# Reading a minibinder's interface with Sigma D regulator, swap by swap

A tyrosine was the only aromatic residue at this site on Sigma D regulator, from Gammaproteobacteria incertae sedis. Around it lay a mostly helical surface of small and aliphatic side chains, along with several acidic ones.

Target sequence: MYSGSGEERRARTKNMVDKWLAERQQMLVLYCKLAGVESFDPDKPEKQLLRDFCQLMVDYVAFGHFEVYDRITSGEERRGEVIKVAEAAYPRISEVTESVVSFNDKYDLADHEQSLEDLATDLSILGEELAGRIELEDKLVKALMR

Starting minibinder, 86 residues: SARRLVAELEALLELLIEGEGDPDDFVDALVDIIDEFGDDSKRVAKLLRLLIKYFDPDDVDEETIDPGISFLKFVIRVVEEEDDDD

The predicted pose of the binder on its target:
Amino acid sequence: MYSGSGEERRARTKNMVDKWLAERQQMLVLYCKLAGVESFDPDKPEKQLLRDFCQLMVDYVAFGHFEVYDRITSGEERRGEVIKVAEAAYPRISEVTESVVSFNDKYDLADHEQSLEDLATDLSILGEELAGRIELEDKLVKALMR
Amino acid sequence: SARRLVAELEALLELLIEGEGDPDDFVDALVDIIDEFGDDSKRVAKLLRLLIKYFDPDDVDEETIDPGISFLKFVIRVVEEEDDDD
Repeated sequence: MYSGSGEERRARTKNMVDKWLAERQQMLVLYCKLAGVESFDPDKPEKQLLRDFCQLMVDYVAFGHFEVYDRITSGEERRGEVIKVAEAAYPRISEVTESVVSFNDKYDLADHEQSLEDLATDLSILGEELAGRIELEDKLVKALMR
Repeated sequence: SARRLVAELEALLELLIEGEGDPDDFVDALVDIIDEFGDDSKRVAKLLRLLIKYFDPDDVDEETIDPGISFLKFVIRVVEEEDDDD
């Protein structure tokens, strides 16, 4: 079988989607744990939890950009329905990526005592944006898996 | 109102902590809360939808329950903080 066959293309798409959703779920687990921290002690594993969350969040949005979006825009995806859904969703998905980068920049270099006072508010805003992104991603996944 | 929403979320939190009920009933209760209160706060509605997505997998294991409890407590705090700003 050639690597460009319809059967191989659909298997690669399924593998890509499975990886994408697995990374999303791993990120969501850390988000939920981090959001639930009521008092942040810089000498405790909560510091590592924030660092791990930022890394998974960046990995998740990078996967969406480099493995999903680029594959669609490079012409590998020819199904008009998938292209239409992706074109409608990606402006908002890209805005959320920028919010993720800003969150990561703020907390990647943060002093644990002072820079964490906004964390709860920042997480509530980030969660709202992630929820909207996930709704759009699910529409794209549904189109990809038809 | 904010007080009614907090009461509903706290009741749901207690059920989750006690391990009572089946996960589909929990998700249905969240959907009902979003339908009733979602217009009052877009952020809270989105956070509750995120929690529903978190609990959606058929392979829910015991390691996912504790983060879900933690997040629901966080959502309650968000509701209370939004009310205090008024």

Every structure and every effect on binding described here was computed rather than measured.

## Trial 1: R43Q/F74S/R77K

The R43Q/F74S/R77K variant was predicted to bind far less avidly than the starting design. On binder helix 3, R43 had hydrogen-bonded to target S124 and formed a salt bridge with E128. On helix 4, F74 had rested against target A35, A120, L123 and S124, while R77 had engaged E38 and the A35 backbone. The variant could not be placed reliably, and the loss could not be assigned to any one swap.

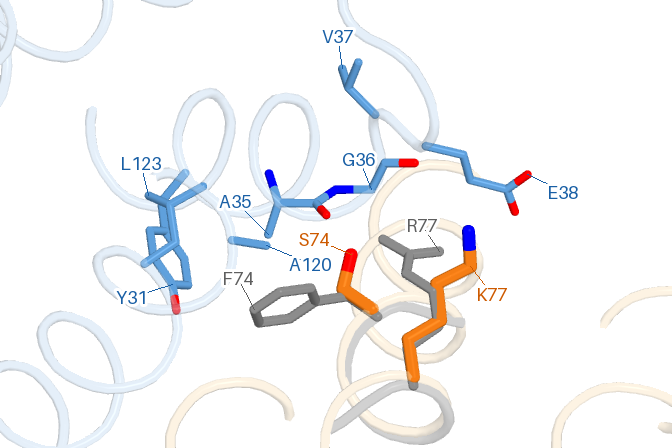
F74S and R77K, with the variant laid onto the earlier pose, showing old side chains in gray, new ones in orange and target residues including A35, E38 and L123 in blue. These views use one predicted model apiece and draw its polar contacts as dashes; only those that persist from model to model count as bonds in the text.

## Trial 2: L47V

With L47V, the binder's predicted hold on the target loosened sharply. L47, on helix 3, had lain against target S124 and G127, and no dependable binding arrangement emerged with valine. A glycine leaves a hollow on a helix surface, and the shorter, beta-branched valine probably could not reach into it.

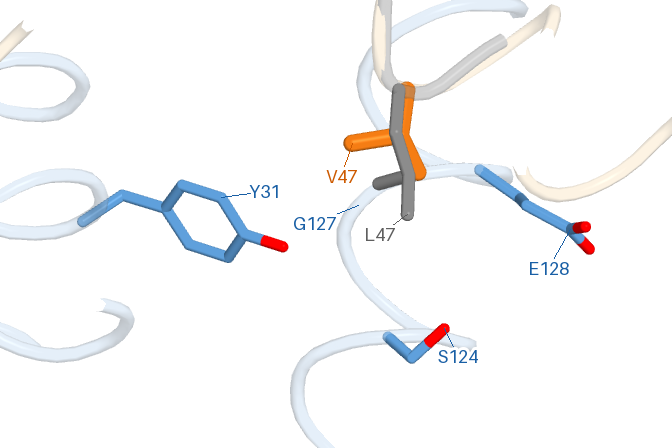
L47V beside target Y31, S124, G127 and E128.

## Trial 3: L50Y

When L50Y was introduced, the modelled complex was much weaker. L50, a turn further along helix 3, had spanned the site from target L28 and Y31 to G127 and A131. The variant's position on the target was uncertain, but a plausible reading is that a rigid phenol ring was too bulky for this space.

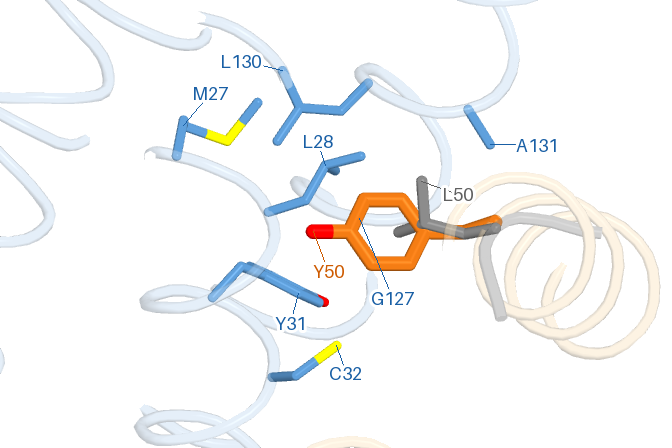
L50Y among target L28, Y31, G127 and A131.

## Trial 4: R43Q

R43Q alone was expected to bind less avidly than the starting design, still the best design so far. Glutamine hydrogen-bonded to target S124, including its backbone, and stayed against E128, but a neutral amide could not keep the salt bridge. Binder K46 also lost touch with target A131 and E135. The added hydrogen bonding apparently did not replace arginine's charge and reach.

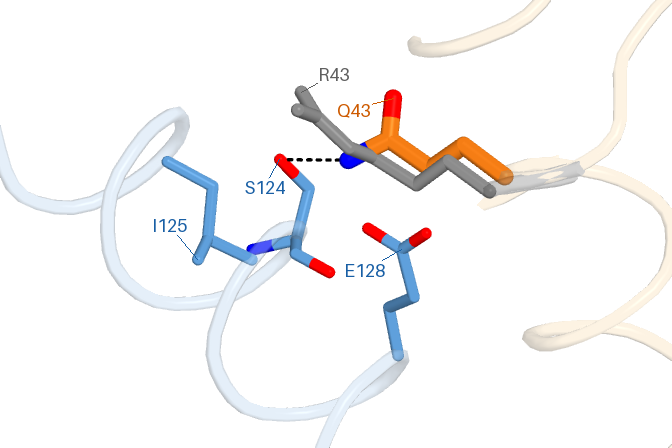
R43Q next to target S124, I125 and E128.

## Trial 5: R77E

With R77E, the computed hold on the target loosened. R77 had paired with target E38 and donated a hydrogen bond to the A35 backbone, whereas glutamate made no lasting contact. A carboxylate cannot donate that bond, and it was probably repelled by E38 as well.

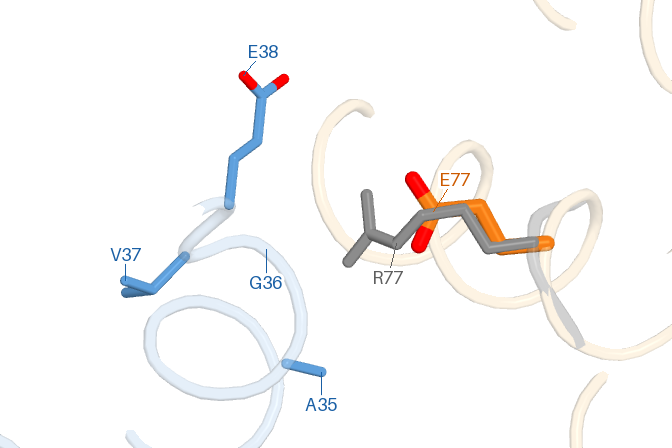
R77E near target A35, G36, V37 and E38.

## Trial 6: K53L

When K53L was introduced, the predicted complex was tighter. K53, on helix 3, had touched target I134 and formed a salt bridge with D138, but it also sat close to the positive R24. Leucine kept only the I134 contact, and binder L50 slipped away from target L28. Relieving charge repulsion while giving I134 a nonpolar neighbour seemingly outweighed those losses. K53L was carried forward.

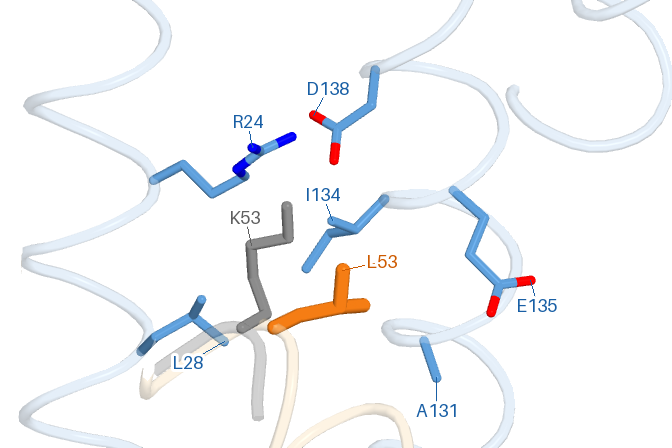
K53L with target R24, I134 and D138.

## Trial 7: L47N

The L47N variant was predicted to bind much less avidly than the best design so far. Where leucine had settled against target S124 and G127, asparagine only grazed them and nearby Y31 and E128. Binder R43 lost its hydrogen bond to S124, and K46 its contacts with target A131 and E135. Together with L47V, this suggested that leucine's length and nonpolar shape helped seat this stretch of helix 3.

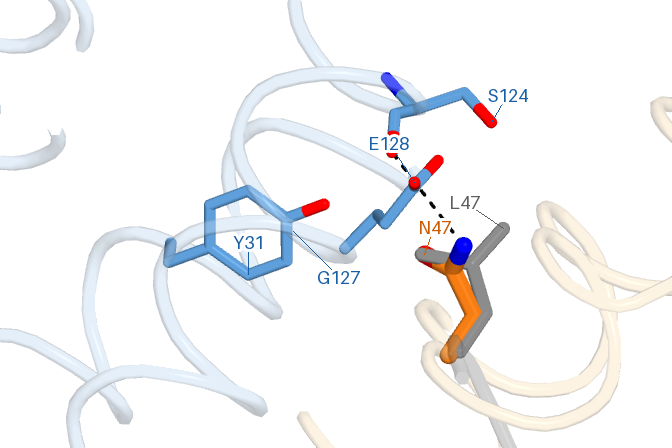
L47N facing target Y31, S124, G127 and E128.

## Trial 8: K46M

With K46M, the binder's modelled hold tightened. Methionine preserved this helix 3 position's contacts with target E128 and A131 while giving up the salt bridge to E135. The useful part of lysine may have been its hydrocarbon stem, which methionine mimics without the cost of pulling a charge partly out of water. K46M joined K53L in the best design so far.

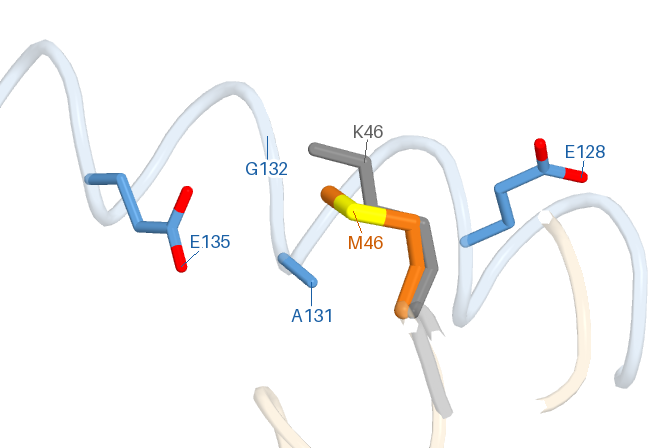
K46M alongside target E128, A131 and E135.

## Trial 9: E20I/P57G/D86E

When E20I/P57G/D86E was introduced, the computed complex was tighter. Binder loop positions 20 and 86 had no persistent target contact before or after. At the end of helix 3, P57 had none either, and G57 only brushed target Q25. Its neighbours did more: the backbone of binder Y54 gained a hydrogen bond to Q25, and D58 came to rest against the same residue. Glycine may have let the helix end adjust, but no variant isolated that swap. All three were kept.

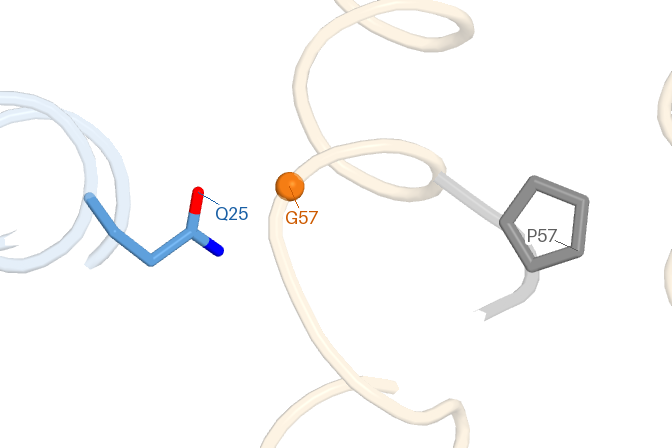
P57G near target Q25, with the old binder laid onto the new pose.

## Trial 10: F71I

The F71I variant was expected to bind far less avidly than the best design so far. F71, on helix 4, had pressed against target Y31 and C32, and the isoleucine version found no trustworthy placement. Both side chains are hydrophobic, so the ring's reach and flat face were probably what mattered.

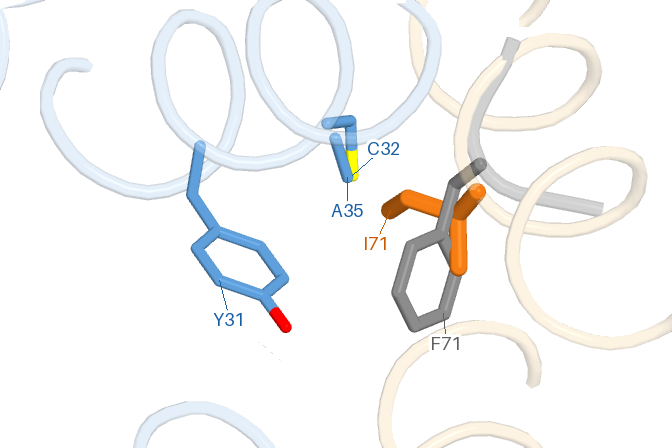
F71I by target Y31, C32 and A35, with the variant laid onto the earlier pose.

## Trial 11: L50I

With L50I, the predicted hold loosened. In the best design so far, L50 again reached target L28, as well as Y31, G127 and A131. Isoleucine kept all but L28, which binder Y54 also lost. New contacts from binder S70 to target G36 and from F71 to A35 did not compensate. Isoleucine seemed to fit more easily than tyrosine, but branching nearer the backbone probably left L28 poorly covered.

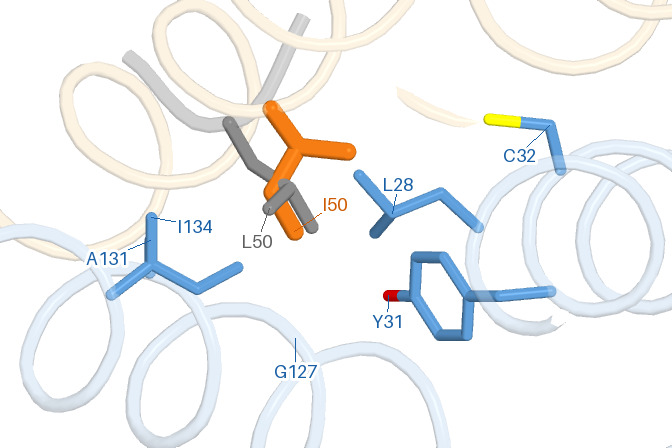
L50I amid target L28, Y31, G127 and A131.

## Trial 12: R43Q

When R43Q was introduced again, now on the updated design, the modelled complex was far weaker. Glutamine retained the hydrogen bond to target S124 but lost the E128 salt bridge and a contact arginine now made with I125. Further along, binder L50 left target L28 and Y54 lost its hydrogen bond to Q25. The penalty exceeded that in trial 4, suggesting that a swap's cost depends on the surrounding interface.

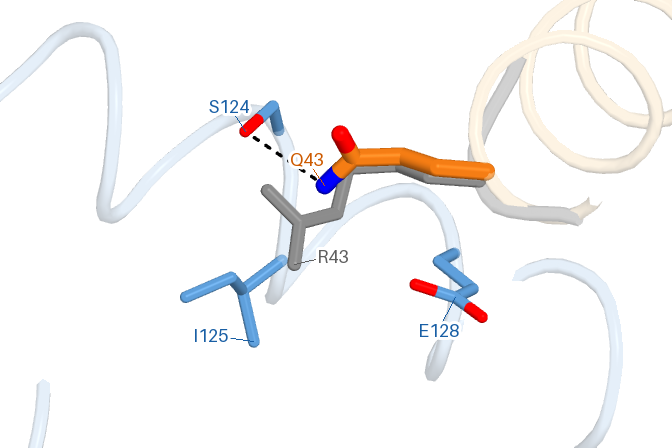
R43Q with target S124, I125 and E128.

## Trial 13: M46G

The M46G variant was predicted to bind less avidly than the best design so far. Methionine had covered target E128 and A131, whereas glycine only skimmed A131. Binder S70 and F71 picked up target G36 and A35, respectively, without rescuing the result. Methionine's benefit therefore probably involved more than removing lysine's charge, although glycine may also have destabilized the helix.

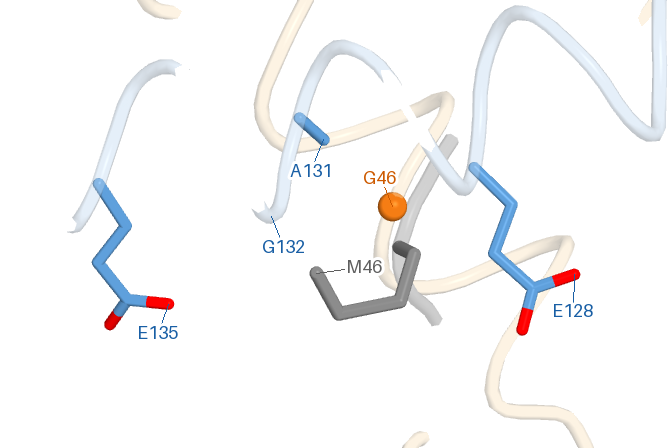
M46G opposite target E128, A131 and E135.

## Trial 14: F74L

With F74L, the computed hold loosened greatly. F74 had linked target A35 on one side of the site to A120, L123 and S124 on the other, and leucine yielded no convincing bound arrangement. The mostly small residues there probably left a space that needed the larger ring to fill it.

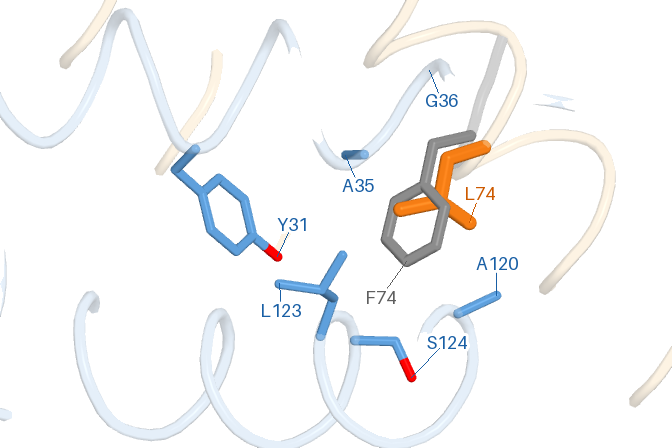
F74L among target A35, A120, L123 and S124.

## Trial 15: R49Q/L50M/F74S

When R49Q/L50M/F74S was introduced, the predicted complex was much weaker. R49, on helix 3, had formed a salt bridge with target E135, while L50 and F74 had occupied the patches around G127 and L123. The new contacts were too uncertain to read. Given F74L, losing the ring was a reasonable suspect, but the other swaps could also have contributed.

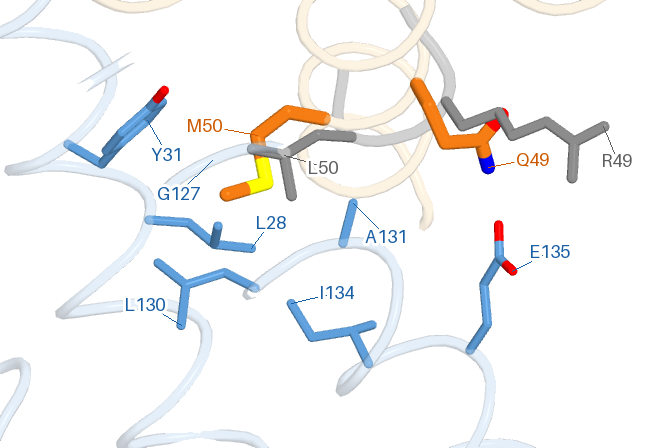
L50M and R49Q near target L28, Y31, A131 and E135.

## Trial 16: R49K/Y54V/P67E

The R49K/Y54V/P67E variant was expected to bind less avidly than the best design so far. K49 maintained the salt bridge to target E135, and E67, on helix 4, touched K33 as proline had. On helix 3, V54 kept target L28 and the backbone hydrogen bond to Q25, but lacked tyrosine's reach to V29 and C32.

Elsewhere, binder L53 gained contacts with target Q25 and L28, binder E63 paired with K33, and D58 left Q25. The smaller side chain at 54 was a plausible cause, though it was never tested alone.

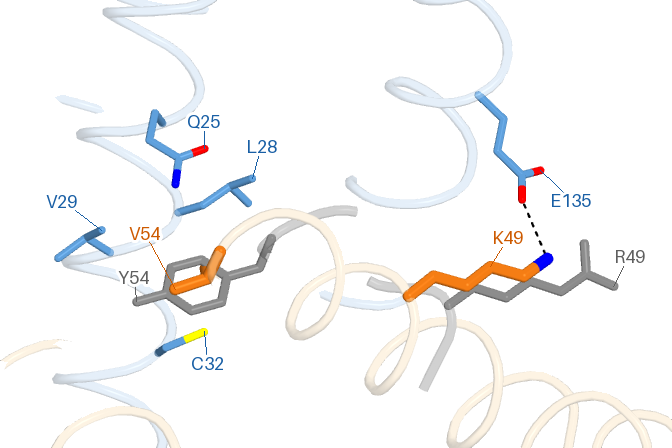
Y54V and R49K with target Q25, L28, V29, C32 and E135.

## Trial 17: K42A/L47Y/S70Y

With K42A/L47Y/S70Y, the modelled hold loosened drastically. Binder K42 had made only glancing contact with target E128, as had S70 with C32, K33 and G36, while L47 had sat snugly on S124 and G127. No reliable complex emerged. Tyrosine may have overfilled the space at 47, but its effect could not be separated from the other swaps.

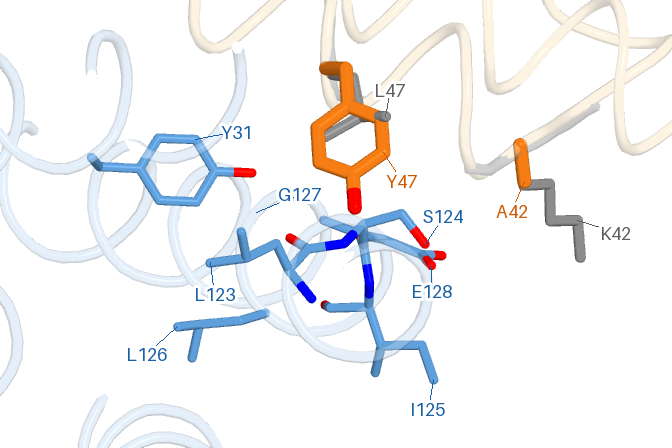
L47Y and K42A near target Y31, S124, G127 and E128, with the variant laid onto the earlier pose.

## The final design and what this target wants

The overall best came from trial 9 and carried E20I/K46M/K53L/P57G/D86E. It was predicted to bind far better than the start, with a confidently modelled interface.

Final sequence: SARRLVAELEALLELLIEGIGDPDDFVDALVDIIDEFGDDSKRVAMLLRLLILYFDGDDVDEETIDPGISFLKFVIRVVEEEDDDE

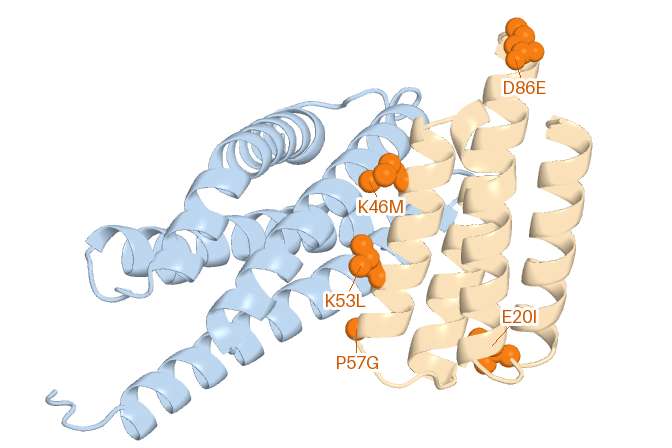
The whole final complex, with the target in pale blue, the binder in pale orange and side chains that differ from the start as orange spheres.

The predictions favored a closely fitted hydrophobic core on binder helices 3 and 4: leucines at 47 and 50 over target G127, and phenylalanines at 71 and 74 against Y31 and L123, respectively. Tyrosine at 54 extended that surface, though the evidence for it was less direct.

Charge preferences were local. Arginine was favored at binder 43 and 77, facing target E128 and E38, yet methionine at 46 and leucine at 53 outperformed lysines that made salt bridges. Glycine at 57 was favored only as part of a set, alongside new contacts to target Q25.

The predictions argued against shortening or rebranching the core leucines, putting tyrosine at 50, trading either phenylalanine for an aliphatic residue, stripping the side chain from 46, neutralizing 43 or making 77 acidic.